# Minibinder design review: Cupin 2 conserved barrel domain-containing protein

The target is a Cupin 2 conserved barrel domain-containing protein from Nitrospirota.

Target sequence: MHIYNVSDLALNNECECVLGSTDLKTHACYLVYGVLKLDEKERLIKAGKGHEEIVCLTSGEVLLKGEKETFNLKQGQAFHIKGDEAYLMDNAGSVDAVYVIAGGHSEAHNHKWEG

Starting binder: NVDPDFLQRRMDQIAQKSKNESKEKTVAKLAEFFSRLLKKGKLSKKSFKQARRFFRKHGLSYDIFLEKLKKLQ

Modelled complex:
């Protein structure tokens, strides 16, 4: 069993750590740990092709700007990204925002990867 | 080696943040990012193939990228 220090990994890796198949040796799931610095704007958040994500904010407040909708996300709130949805995320609070993303393969894509 | 999804994610983010800047500045930022990964021993031939596809898709000069990356060594 390996314990990942994702907060330190994110700080040393452009404020975002991705634990995916390279680290986990599985394609069943991945995790993103990210820090959006105070005053930082327009960080692109989207699932990769064939993936879906749940974005959960653990600290701070952000504004998410998508093609069809714009909304705030506060600490303890989460939302689902599927398909080709993409959002630009702005820090809308007074502190660094911290988020965790849980991701996996979409149902349609799983058929193609089982081969 | 770097996770290809992480690599794609960061390249997309860098291009997005620099879209109002010159393409040469975007290429320079990508070279700086790749230089940091190269120093950590995290790049492979597949990483550079992925980068070449990204540069072609976004109309960015791959030759200038390689030149800048060599200078950062």
């Amino acid at each position: 069993m390996h314990i990942y220090n994702v907060s330190d990994l994110a700080l040393n890796n452009e404020c975002e750590c991705v634990l995916g198949s390279t680290d986990l040796k599985t394609h069943a799931c991945y995790l993103v740990y990210g820090v959006l610095k105070l005053d930082e704007k327009e960080r692109l958040i989207k699932a990769g092709k064939g993936h879906e994500e749940i974005v959960c904010l653990t600290s701070g407040e952000v504004l998410l700007k998508g093609e069809k909708e714009t909304f705030n996300l506060k600490q303890g709130q989460a939302f689902h990204i599927k398909g080709d949805e993409a959002y630009l995320m702005d820090n809308a609070g007074s502190v660094d925002a911290v988020y965790v993303i849980a991701g996996g393969h979409s149902e349609a894509h799983n058929h193609k990867w089982e081969g | 080696n770097v996770d290809p999804d992480f690599l794609q994610r960061r390249m997309d983010q860098i291009a997005q943040k620099s879209k109002n800047e010159s393409k040469e500045k975007t290429v320079a930022k990508l070279a700086e990012f790749f230089s940091r990964l190269l120093k950590k021993g995290k790049l492979s031939k597949k990483s550079f193939k992925q980068a070449r596809r990204f540069f072609r898709k976004h109309g960015l000069s791959y030759d200038i990228f390689l030149e800048k990356l060599k200078k950062l060594q």

Every structure and binding outcome described here is a computational prediction, not a measurement.

## The first helix and the N-terminus

The first variant makes Q13Y in the starting binder. Gln13, in the first helix, hydrogen-bonds to target Glu16 and the backbone of Leu44, and rests against Arg43 and Leu44. The variant scores far below its parent, the best design so far. The model cannot place it reliably, perhaps because the ring is too bulky for this polar site.

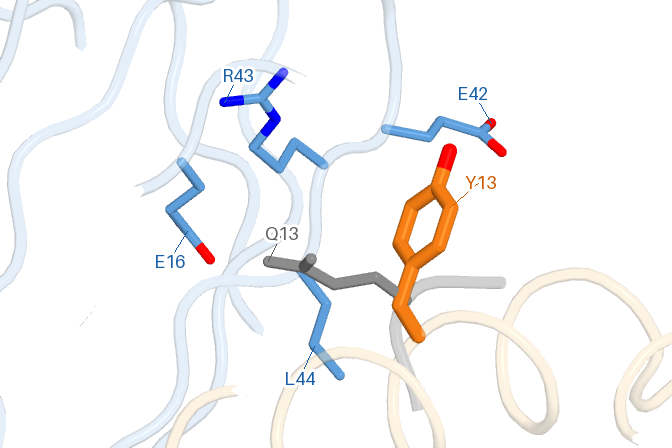
Q13Y near target Glu16, Arg43 and Leu44, with the old side chain gray, the new one orange and target residues blue. Dashes in these pictures mark polar contacts in a single prediction; the text goes by what most predictions agree on, which may be fewer bonds.

N1Q lengthens the binder's first residue, which only grazes target Thr22. The predicted effect is neutral. Glutamine makes the same glancing contact, and the parent stays.

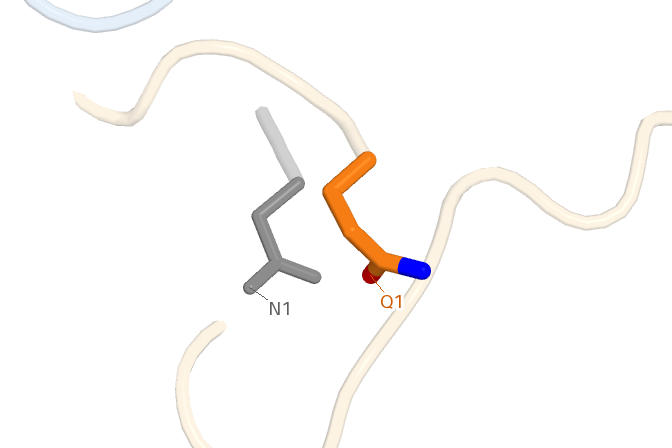
N1Q, with no target residue near enough to draw.

R10Q replaces a first-helix arginine that lies against target Glu14 and forms a salt bridge with it. The substitution is computed to be favorable, and this variant becomes the parent. Gln10 still leans on Glu14, while binder Asp3 gains a hydrogen bond to the backbone of target Thr22. The salt bridge may be dispensable because binder Arg36 also pairs with Glu14.

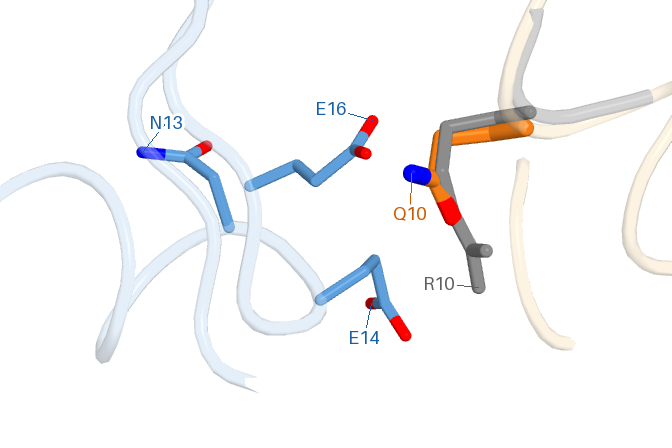
R10Q with target Asn13, Glu14 and Glu16.

F6K puts a charge in place of the first-helix ring that sits on target Asn13 and Val18. By the model, this variant is far less likely to bind. No dependable pose emerges, probably because a flexible lysine cannot supply the ring's broad nonpolar surface.

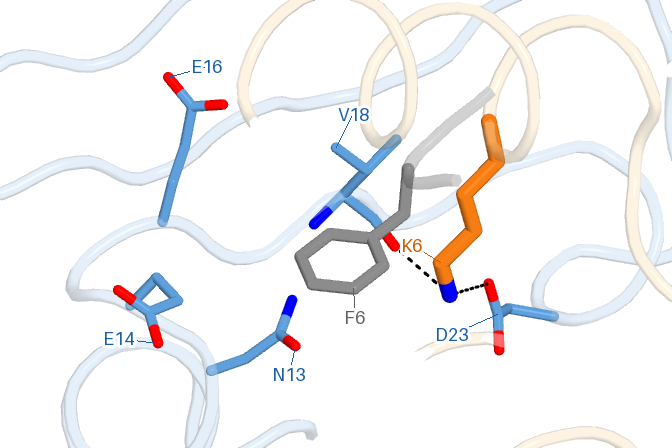
F6K with target Asn13, Glu14, Glu16, Val18 and Asp23.

Farther along the helix, Q16W enlarges a side chain that meets target Leu44 and Leu88. It is predicted to destabilize the complex severely. Tryptophan reaches Leu44 and Ala86, but binder Asp3, Gln10 and Asp12 lose their contacts with target Thr22, Glu14 and Lys46, respectively. The large ring seems to disturb how the whole helix sits.

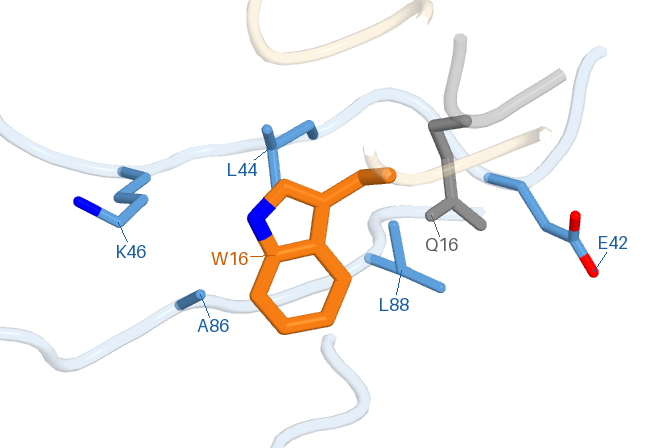
Q16W with target Leu44, Ala86 and Leu88.

## The target's glutamates

R36H changes the second-helix arginine that forms a salt bridge with target Glu14. The predicted effect is strongly negative, and the binder's placement becomes uncertain. Histidine is shorter and mostly uncharged, so it probably cannot maintain the pairing.

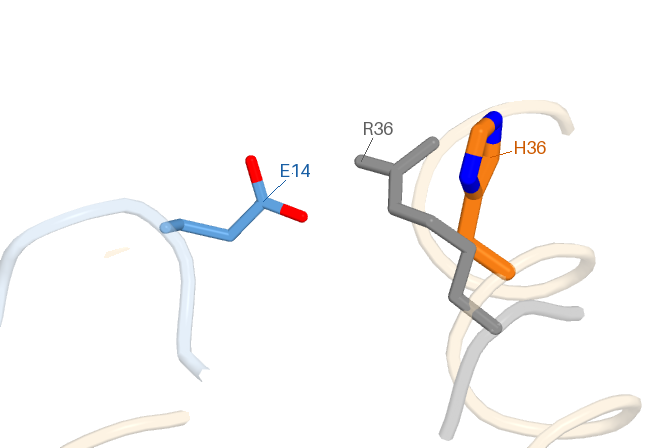
R36H with target Glu14.

R9K keeps the charge of a first-helix arginine that bridges target Glu16 and Glu53 and lies against Val32. This variant scores far below the parent. It yields no trustworthy pose, suggesting that charge alone is insufficient: arginine's broad guanidinium group can engage both carboxylates more readily than lysine's amine.

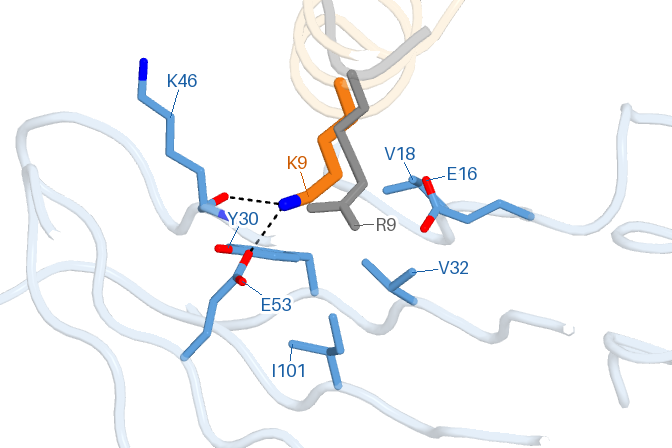
R9K with target Glu16, Val32 and Glu53.

## The N-terminal loop

D3Q alters a binder loop residue that rests on target Thr22 and hydrogen-bonds to the backbone of Ser21 and Thr22, close to the like-charged Asp23. The substitution is computed to be unfavorable. The binder shifts, with Gln3 bonding to target Asn13 and the Val18 backbone, and binder Asp5 settling on Val18 and Gly20. Contacts from binder Gln10 to Glu14, Asp12 to Lys46 and Gln16 to Leu88 disappear, which likely outweighs the gains.

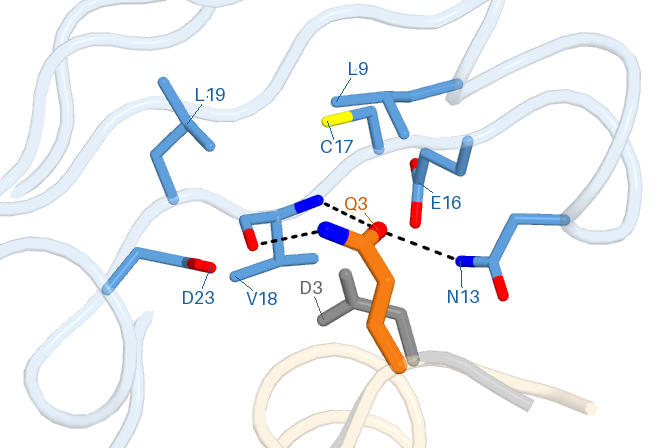
D3Q with target Asn13, Val18 and Asp23, the old binder overlaid on the new pose.

D3N removes the charge from the same backbone-binding aspartate while keeping its size. This variant is less likely to bind, by the model. Asn3 hydrogen-bonds to target Asp23, and the binder again shifts and loses the same helix contacts. Together, these variants suggest that the carboxylate's hold on the target backbone matters more than any repulsion from Asp23.

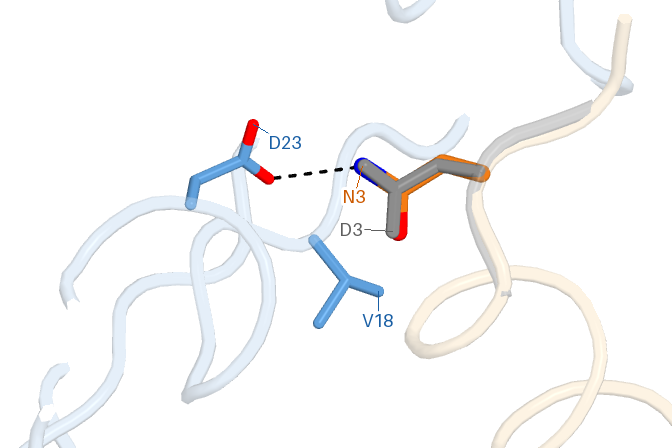
D3N with target Val18 and Asp23, the old binder overlaid on the new pose.

## The helix ends and the strand around Leu44

K17I replaces the lysine at the end of the first helix that pairs with target Glu40. It is predicted to destabilize the complex greatly. The model finds no convincing pose, plausibly because isoleucine removes the salt bridge and puts a nonpolar group beside charged residues.

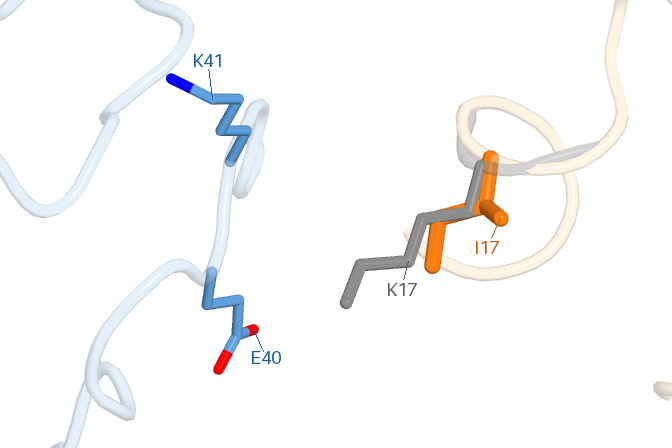
K17I with target Glu40 and Lys41, the variant overlaid on the earlier design's pose.

In the second helix, K40R exchanges a lysine that hydrogen-bonds to the backbone of target Asn12. The variant scores level with the parent and is not kept. Arginine preserves that bond and adds another to target Asn13, so either donor appears adequate.

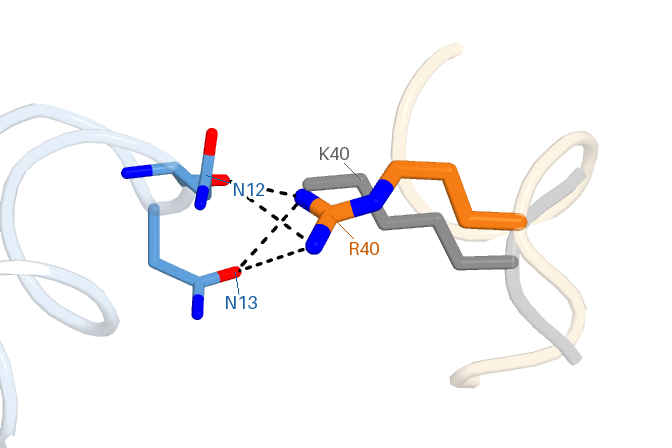
K40R with target Asn12 and Asn13.

Q13N shortens the glutamine that, in the current parent, touches target Arg43 and Leu44 and bonds to the Leu44 backbone. The predicted effect is positive, and the substitution is carried forward. Asparagine keeps the backbone bond and the Arg43 contact, while binder Gln10 gains a hydrogen bond to target Glu16. A compact amide may let the helix sit closer, consistent with the result for tyrosine.

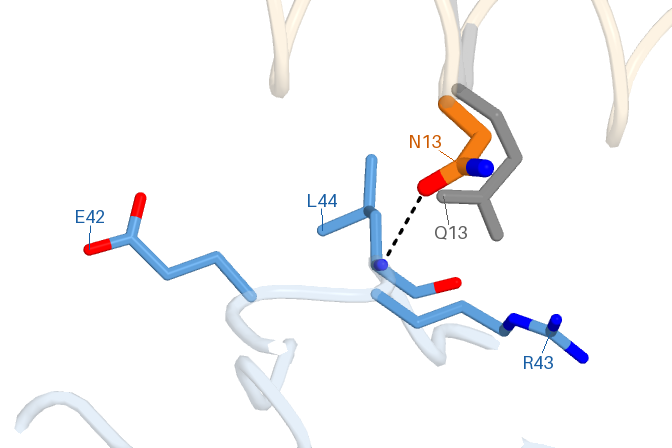
Q13N with target Glu42, Arg43 and Leu44.

K19R, in the loop after the first helix, changes a lysine paired with target Glu42. The computed outcome is essentially unchanged, so the parent stays. Arginine keeps the salt bridge, and binder Lys17 no longer lies close to target Arg43. Either positive side chain seems to serve.

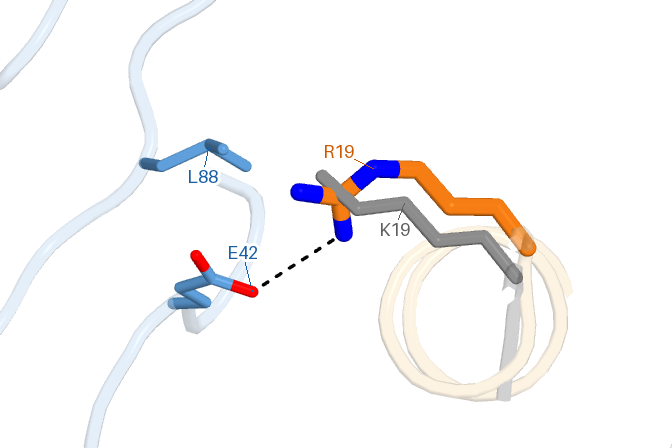
K19R with target Glu42 and Leu88.

## The second helix and the following loop

R36K offers a different positive group in place of the arginine paired with target Glu14. It scores below the parent. The salt bridge survives, so the contacts alone do not explain the drop. Given the larger penalty for histidine, charge seems to matter here, with arginine's reach and geometry adding something more.

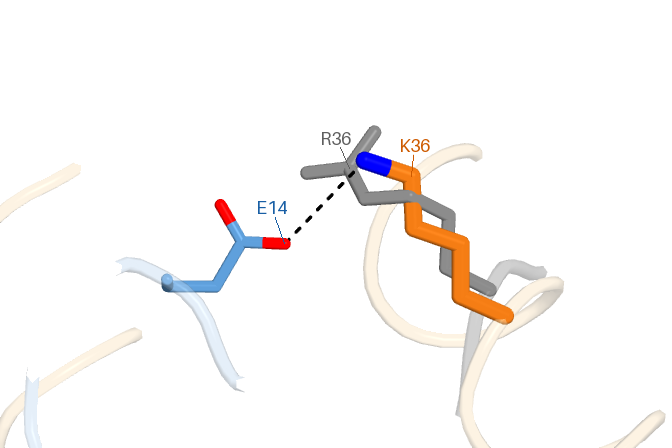
R36K with target Glu14.

K25E reverses the charge of a second-helix residue with no persistent target contact. It makes no appreciable difference to the prediction and is not kept. Glutamate also stays clear of the target, which probably explains the tolerance.

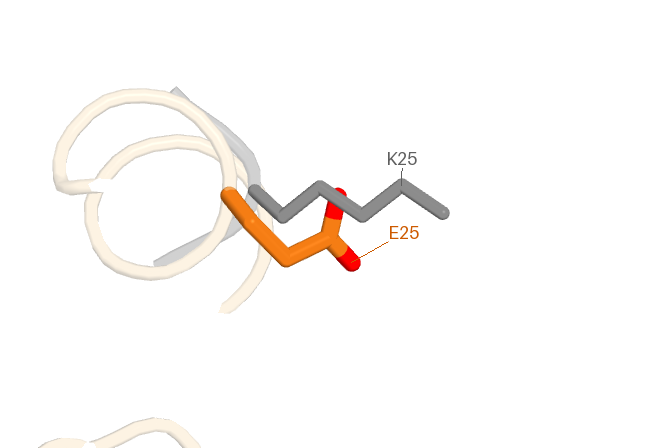
K25E, with no target residue near enough to draw.

K40M substitutes a nonpolar chain for the lysine bonded to the backbone of target Asn12. The substitution is computed to be unfavorable. Methionine only brushes target Asn12 and Asn13. Since arginine is tolerated, the likely requirement is a long, positive hydrogen-bond donor.

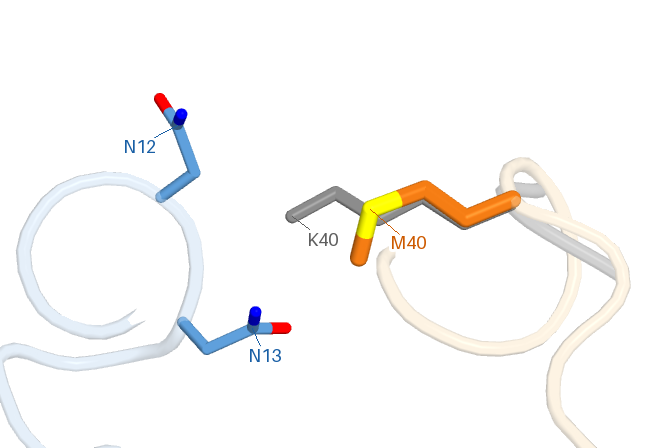
K40M with target Asn12 and Asn13.

K42Q neutralizes a binder loop lysine that hydrogen-bonds to target Asn13. The variant is about as likely to bind as the parent, by the model, and the parent stays. Glutamine makes the same bond, suggesting that charge is optional here.

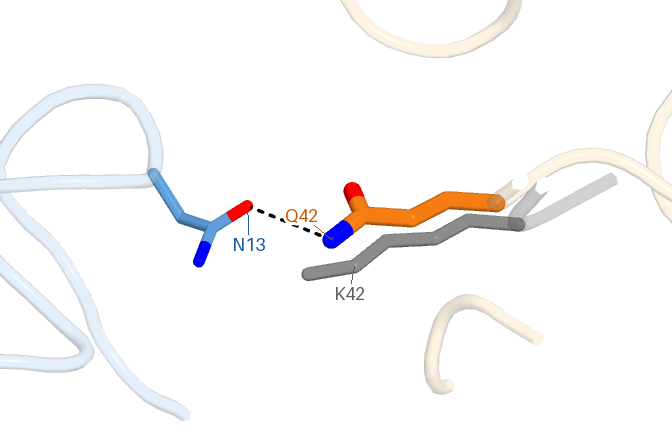
K42Q with target Asn13.

## The surface around Val18

D5L replaces an aspartate at the start of the first helix that makes only faint contact with target Val18. It is predicted to stabilize the complex and is kept. Leucine nestles against target Val18 and Tyr30, and binder Asp3 now touches Val18 too. The gain probably comes from covering a nonpolar patch that aspartate suits poorly.

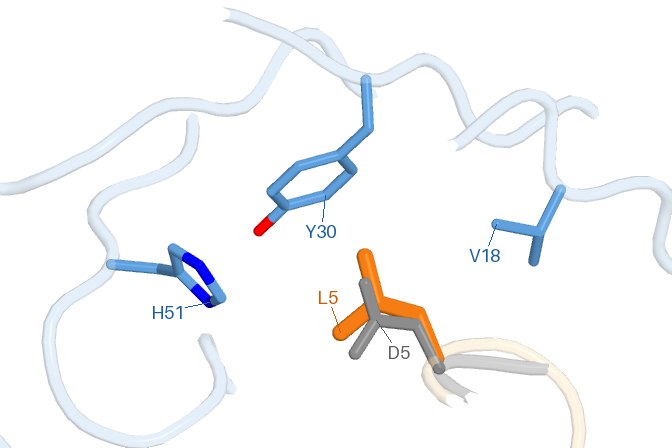
D5L with target Val18, Tyr30 and His51.

## What the target wants from a binder

The best design combines D5L, R10Q and Q13N. It scores far above the starting binder, and its interface is modelled with confidence.

Final binder: NVDPLFLQRQMDNIAQKSKNESKEKTVAKLAEFFSRLLKKGKLSKKSFKQARRFFRKHGLSYDIFLEKLKKLQ

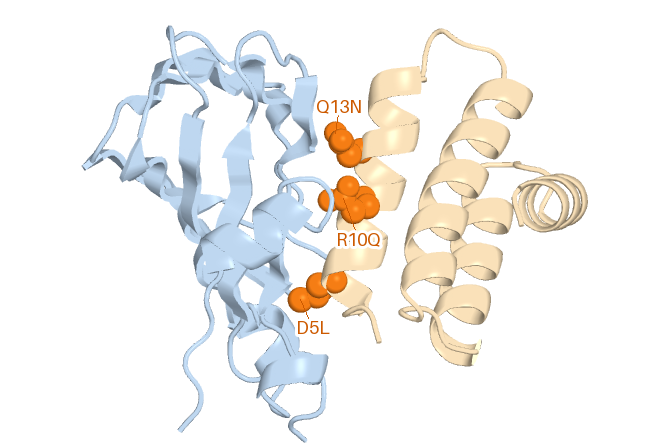
The final complex, with the target pale blue, the binder pale orange and the side chains that differ from the start as orange spheres.

The predictions favor nonpolar packing around target Val18, supplied by binder Leu5 and Phe6, with Asp3 holding the target backbone from Gly20 to Thr22. They favor arginine specifically at binder position 9, facing target Glu16 and Glu53, and at position 36, facing Glu14. Binder Lys17 should keep its pairing with target Glu40. Binder Asp12 also pairs with target Lys46, though no variant tests it directly.

Along target Leu44, the model prefers modest polar side chains, with asparagine at binder position 13 and glutamine at 16. Glutamine is also preferred over arginine at binder position 10. Position 40 accepts lysine or arginine to reach the backbone of target Asn12, and positions 1, 19, 25 and 42 tolerate the substitutions tried.

The predictions argue against large rings at binder positions 13 and 16, lysine at 6, amides at 3, and nonpolar residues at 17 and 40. Even the conservative exchange of arginine for lysine is best avoided at 9 and 36.